# Mutating a minibinder against a Jeotgalibacillus sporulation protein

The starting design is a 63-residue minibinder that lays its third strand alongside a strand of its target, a sporulation protein from Jeotgalibacillus. Every structure and binding outcome here comes from computational prediction rather than measurement.

Target sequence: MIKKLTNMLSPGKGKVDLVLDQDVLIPGALITGTFYLQGPKKRKKVSRLECDLMAFDPKHLNEKPVEIATTIYMSKEIDRDFFREIPFSYTIPEHLKDKSDQCRYRFRTKLIFEDQVQYIDHDELKAE

Starting binder: MIIFEVDLKGGLTATITVRMDEEGDLSYQMNNPDREGREKADIRREVAPIVRRHDAEIKALLQ

Backbone model:
């Protein structure tokens, strides 16, 4: 049961993973998916999950947050036996239509603990 | 599941979805808040104490 889902969160994915149902950037469209959370080996108190839409400019090699997609506040001690699936939904802003050729977009998901440790995941969106 | 609105500075509001897990612990999900140019960290910082302030009351209501 839990062992199989843990294997889906391979060593390269960390303790938080967003799996998107759609990975194409379509302005105005609803994008859905699931956050998969796994607790750390050492018991820690989670503070929140943050998911931001990021815009990456390949010419200048910089990335800026453009919108909050979701924030999930939790106040719970978790360890390696903790596993959760949390639904994700986000409507892509209409105004991105004219800028999608200039920037690449991805979701940045952070799982943040009260001791300020963070696990981070990135999910690229493809241009239409 | 309970849905409520939080008043933010600048006349903005955020919608919060509250869920209780099998262990009775709450999570508070804020999707796509209108921030009208405010920094994301400032919005998250403003909302955090509001949800924490009401945690025990909301737990009682969801029993």
């Amino acid at each position: 049961m839990i062992k199989k889902l843990t294997n889906m969160l391979s060593p390269g994915k960390g303790k938080v993973d967003l799996v998107l149902d759609q990975d194409v950037l379509i302005p105005g469209a609803l994008i859905t998916g699931t956050f998969y959370l796994q607790g750390p080996k050492k018991r820690k108190k989670v503070s929140r999950l943050e998911c931001d839409l990021m815009a990456f400019d390949p010419k200048h090699l910089n990335e800026k947050p453009v919108e909050i997609a979701t924030t999930i506040y939790m106040s719970k001690e978790i360890d390696r036996d903790f596993f959760r699936e949390i639904p994700f939904s986000y409507t892509i802003p209409e105004h991105l239509k004219d800028k999608s050729d200039q920037c690449r977009y991805r979701f940045r998901t952070k799982l943040i603990f009260e001791d300020q440790v963070q696990y981070i995941d990135h999910d690229e969106l493809k241009a239409e | 599941m309970i849905i409520f609105e939080v008043d933010l500075k600048g006349g903005l509001t955020a919608t919060i979805t509250v869920r209780m897990d099998e262990e009775g612990d709450l999570s508070y999900q804020m999707n796509n808040p209108d921030r009208e140019g405010r920094e994301k960290a400032d919005i998250r910082r403003e909302v955090a104490p509001i949800v924490r302030r009401h945690d025990a009351e909301i737990k009682a209501l969801l029993q």

Binder Y28, M30 and N32 pair backbone to backbone with target Y73, T71 and A69. The binder's first helix sets K40, R44, V47, A48 and V51 against a surface that includes target E50, D52, I68 and Y73. Binder D21, E23 and D25 face the target's basic K76 and R84.

Each trial mutates the baseline, meaning the best binder so far.

## Trial 1: R44N

Binder R44 forms salt bridges with target E50 and D52, rests against I68, and hydrogen bonds to T70, T71 and Y73. Following R44N, the target is predicted to be bound worse than by the baseline. Asparagine hydrogen bonds to target E50, T71 and Y73, but it is short and neutral, so the lost salt bridges are a likely cost.

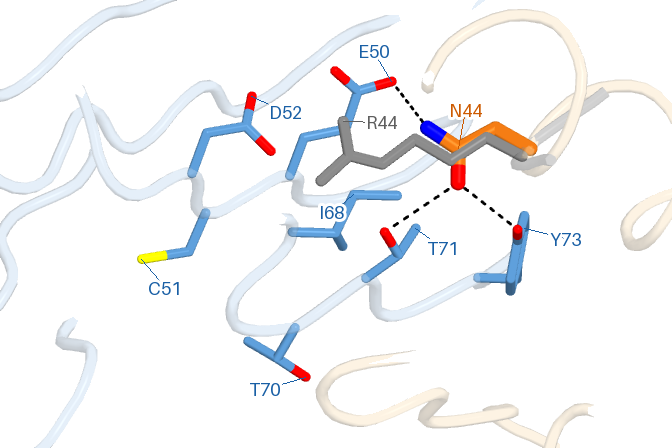
R44N near target E50, D52, T71 and Y73, with the old side chain gray, the new one orange and target residues blue. Each close-up shows one of several predicted models, with close polar atoms joined by dashes; the text goes by what most predictions agree on, which may be fewer bonds.

## Trial 2: S27K

Binder S27, on the third strand, only grazes target I72, Y73 and M74. Predicted affinity for S27K is compromised. Lysine reaches target I72 and I86 but brings a positive charge near R84, and binder N32 loses its backbone bond to target A69. Repulsion and weaker strand pairing probably outweigh the added contact.

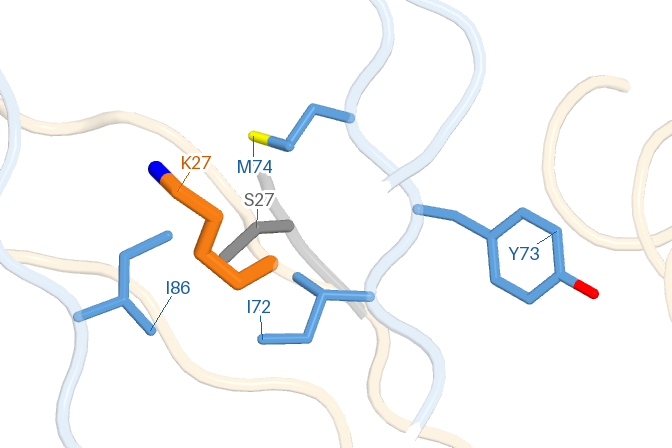
S27K with target I72, Y73, M74 and I86.

## Trial 3: Y28T and R52A

Binder Y28 lies against target Y73 as well as pairing with its backbone, while helix residue R52 has no lasting target contact. The modelled interaction with the double variant suffers. Threonine keeps the backbone bond without the packing, and binder N32 loses its bond to target A69. The two mutations' effects cannot be separated.

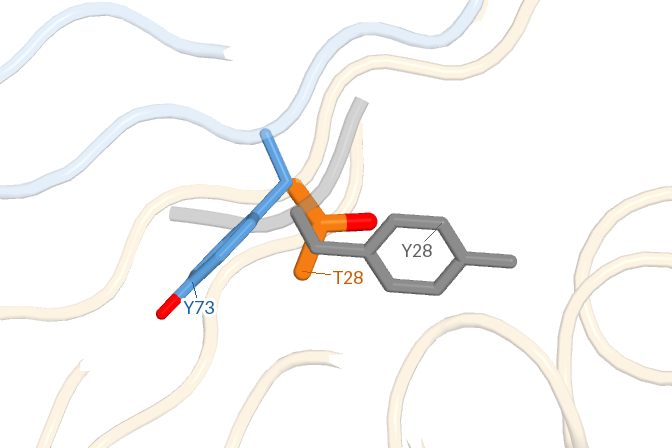
Y28T beside target Y73.

## Trial 4: R44L

Leucine replaces the helix arginine that bridges target E50 and D52. The target is expected to be bound worse than by the baseline. Leucine touches target E50 and T71, and binder K40 takes over the salt bridges, which apparently does not make up for putting a hydrophobic side chain beside the acids.

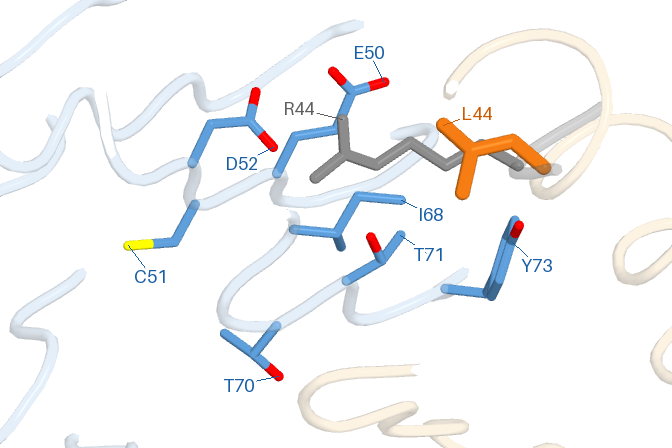
R44L with target E50, D52, I68 and T71.

## Trial 5: Y28R

Arginine replaces the strand tyrosine that rests against target Y73. Computed affinity for Y28R is compromised. The backbone bond survives and the packing disappears. A flexible, charged side chain may suit this spot less than a ring does.

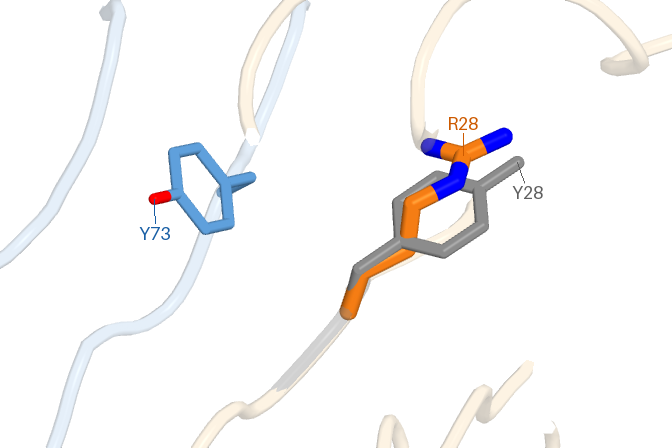
Y28R beside target Y73.

## Trial 6: R44K

This mutation keeps the positive charge facing target E50 and D52 but trades arginine's branched head for a single amine. The predicted interaction suffers badly. The variant has no reliable placement on the target, so its contacts cannot be read. Charge alone seems insufficient in this version of the binder.

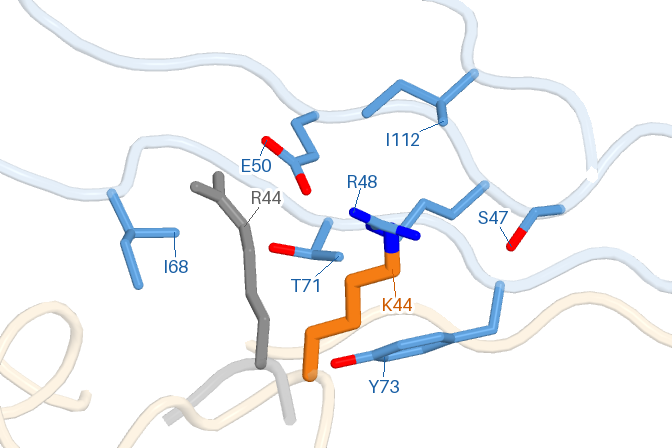
R44K laid onto the earlier design's pose, with target E50, I68, T71 and Y73.

## Trial 7: Y28H

Histidine puts a smaller ring where binder Y28 meets target Y73. Following Y28H, the target is predicted to be bound about as well as by the baseline, which stays in place. Histidine keeps the backbone bond and loses the packing, just as arginine does, so the contacts do not explain the difference. Its aromatic character may help.

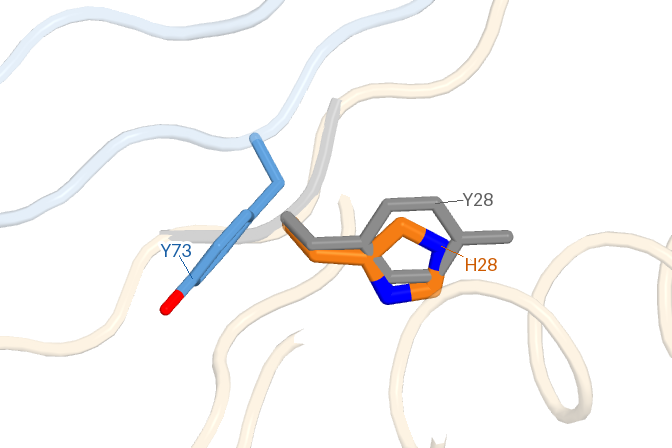
Y28H beside target Y73.

## Trial 8: A48L

Binder A48 touches target Y73 from the helix. Predicted affinity for A48L is essentially unaltered, and alanine stays. Leucine meets the same residue and finds no new partner, so its extra bulk seems to add little.

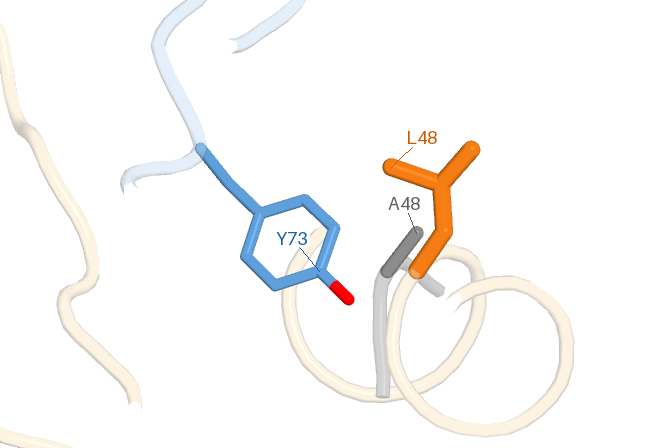
A48L beside target Y73.

## Trial 9: D21S

Binder D21, on the second strand, forms salt bridges with target K76 and R84. The modelled interaction with the D21S variant benefits, making it the new baseline. Serine gives up those bridges and only brushes target R84, so the contacts do not account for the gain.

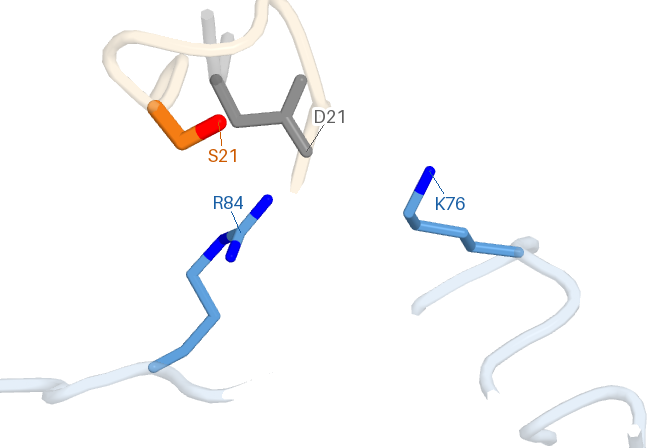
D21S with target K76 and R84.

## Trial 10: S21D and K40P

Binder S21, at the fringe of target R84, returns to aspartate. Proline replaces helix residue K40, which lies along target P65, E67 and I68 and hydrogen bonds to the P65 backbone. Following both mutations, the target is predicted to be bound far better, and this variant becomes the baseline.

D21 regains its salt bridges, and P40 sits against target P65 and I68. The binder now differs from the start only by K40P, so that mutation accounts for its advantage over the start. Proline may offer a compact nonpolar fit while stiffening this part of the binder.

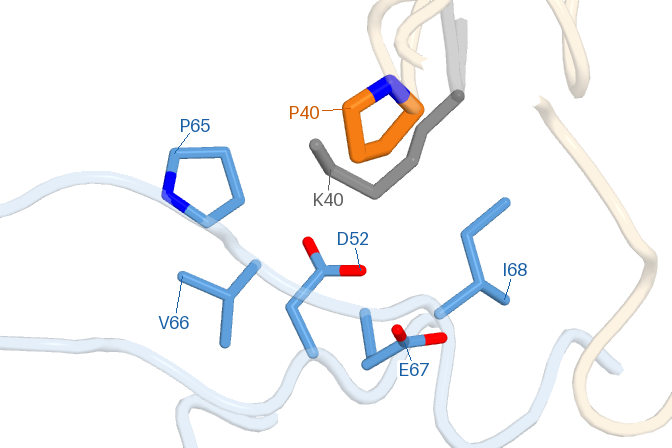
K40P with target D52, P65, V66, E67 and I68.

## Trial 11: R44Q

In this baseline, binder R44 still bridges target E50 and D52 and also hydrogen bonds to the C51 backbone. Computed affinity for R44Q is severely compromised. Glutamine instead bonds to target S47 and leans on Y73 in an altered pose, suggesting that a neutral amide cannot hold the helix at the acidic patch.

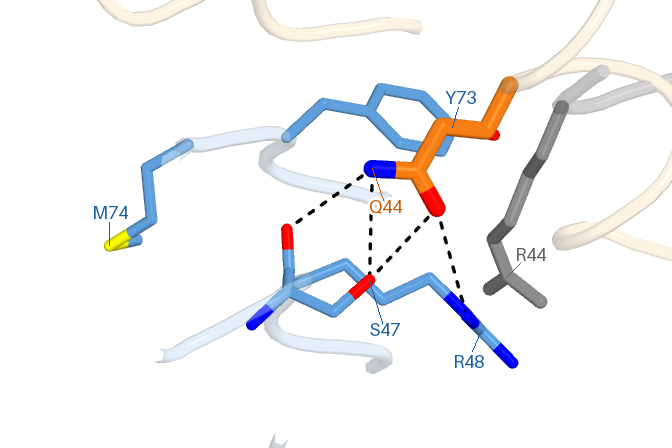
R44Q with the old binder laid onto the new pose, near target S47, R48, Y73 and M74.

## Trial 12: S27I and R35Y

Binder S27 skims target I72, Y73 and M74, while loop residue R35 bonds to the target's V66 backbone. The predicted interaction with the double variant suffers heavily. Isoleucine meets target M74, and tyrosine bonds to the backbone of V66, E67 and I68, but binder D21 loses its bridge to target K76. These contacts do not explain so large a drop, and neither mutation can be singled out.

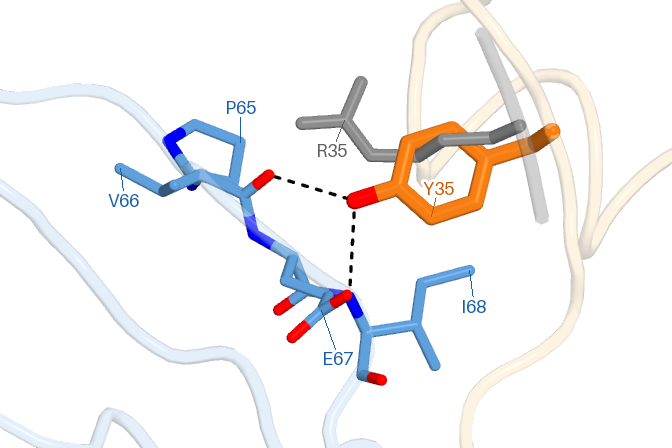
R35Y with target P65, V66, E67 and I68.

## Trial 13: R44K

Lysine again replaces the arginine bridging target E50 and D52, now with binder P40 present. The target is expected to be bound about as well as by the baseline, which keeps R44. Lysine retains the salt bridges and the contact with target I68, though not arginine's hydrogen bonds. The contrast with trial 6 suggests that P40 steadies the interface enough for charge to suffice.

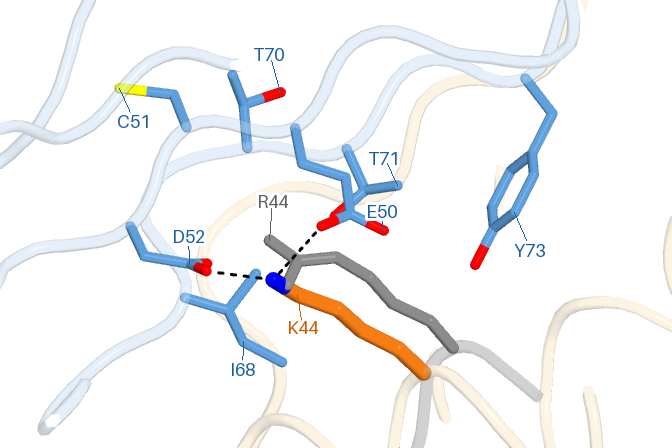
R44K with target E50, D52, I68 and T71.

## Trial 14: R44K and V47R

The same swap opposite target E50 and D52 now comes with arginine in place of binder V47, which touches target Y73 from the helix. Predicted affinity is severely compromised, and no dependable pose emerges. Since R44K alone is tolerated on this baseline, V47R is implicated, at least alongside lysine. A long, charged side chain probably disrupts the nonpolar contact.

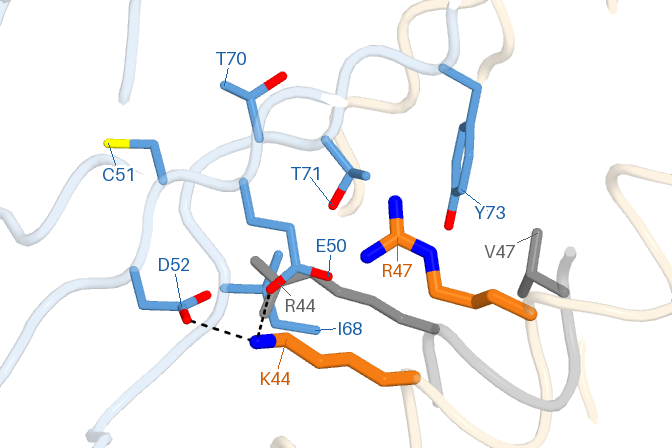
R44K and V47R with target E50, D52, T71 and Y73.

## Trial 15: R35N

Binder R35 reaches from its loop to the backbone of target V66. The modelled interaction with the R35N variant is essentially unaffected, and arginine stays. Asparagine only just reaches target E67, while binder P40 gains contact with target D52 and E67. The original hydrogen bond looks dispensable.

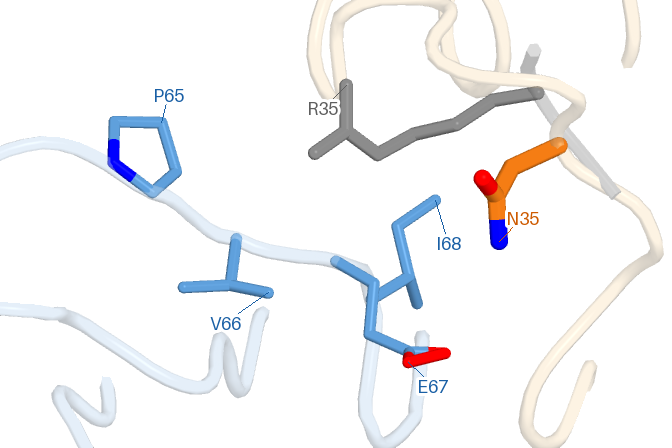
R35N with target P65, V66, E67 and I68.

## Trial 16: Y28V and I43Y

Here binder Y28 holds target Y73 through the backbone alone, and helix residue I43 rests against target I68. Following both mutations, the target is predicted to be bound far worse than by the baseline. Both contacts persist, but binder M30 and R44 lose their packing against target T71, and R44 loses its bond to target Y73. A bulky tyrosine may displace the helix, or the ring at position 28 may be missed; this trial cannot tell which.

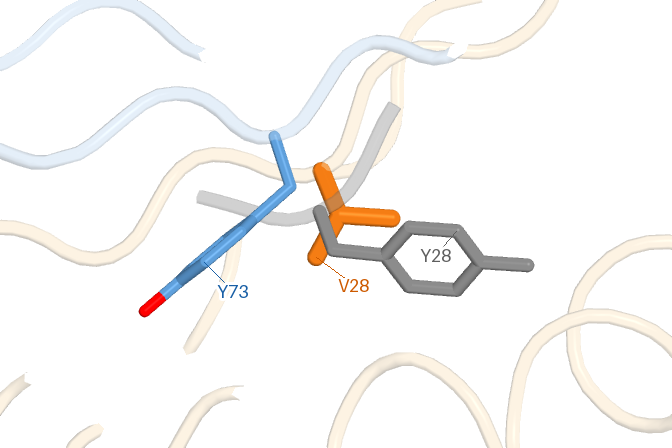
Y28V beside target Y73.

## Trial 17: E36G

Binder E36 sits in the loop before the helix and makes no sustained target contact. Predicted affinity for E36G is improved, and the mutation is kept. Glycine makes no lasting contact either, so the effect is presumably indirect, perhaps through an easier loop turn or the removal of a negative charge.

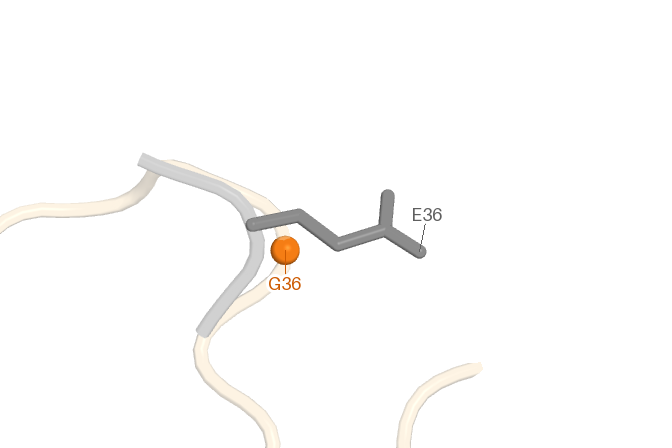
E36G, with no target residue close enough to be drawn.

## What the target wants from a binder

The best design overall carries E36G and K40P. It is predicted to bind far better than the start, with a confidently modelled interface.

Final binder: MIIFEVDLKGGLTATITVRMDEEGDLSYQMNNPDRGGREPADIRREVAPIVRRHDAEIKALLQ

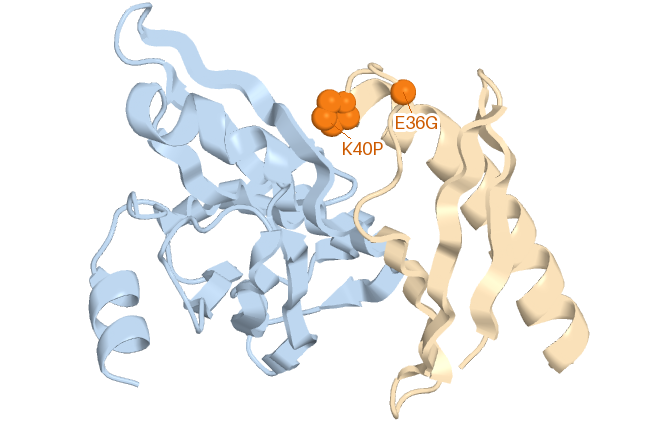
The final complex, with the target pale blue, the binder pale orange and the E36G and K40P changes as orange spheres.

The predictions favor a binder strand that pairs with target A69, T71 and Y73 through positions 32, 30 and 28, preferably with a ring at 28. On the helix, they favor a positive charge at 44 facing target E50 and D52, where arginine is more dependable than lysine. Around it, they favor proline at 40 against target P65 and I68, and the best design keeps nonpolar I43 against target I68 and V47 and V51 against target Y73. Glycine is favored at loop position 36. Acidic binder residues face target K76 and R84, although the bridges from D21 appear optional.

The predictions disfavor neutral residues at 44, lysine at 27, arginine at 28, and arginine at 47 alongside K44, as well as the pairs Y28T with R52A, S27I with R35Y, and Y28V with I43Y.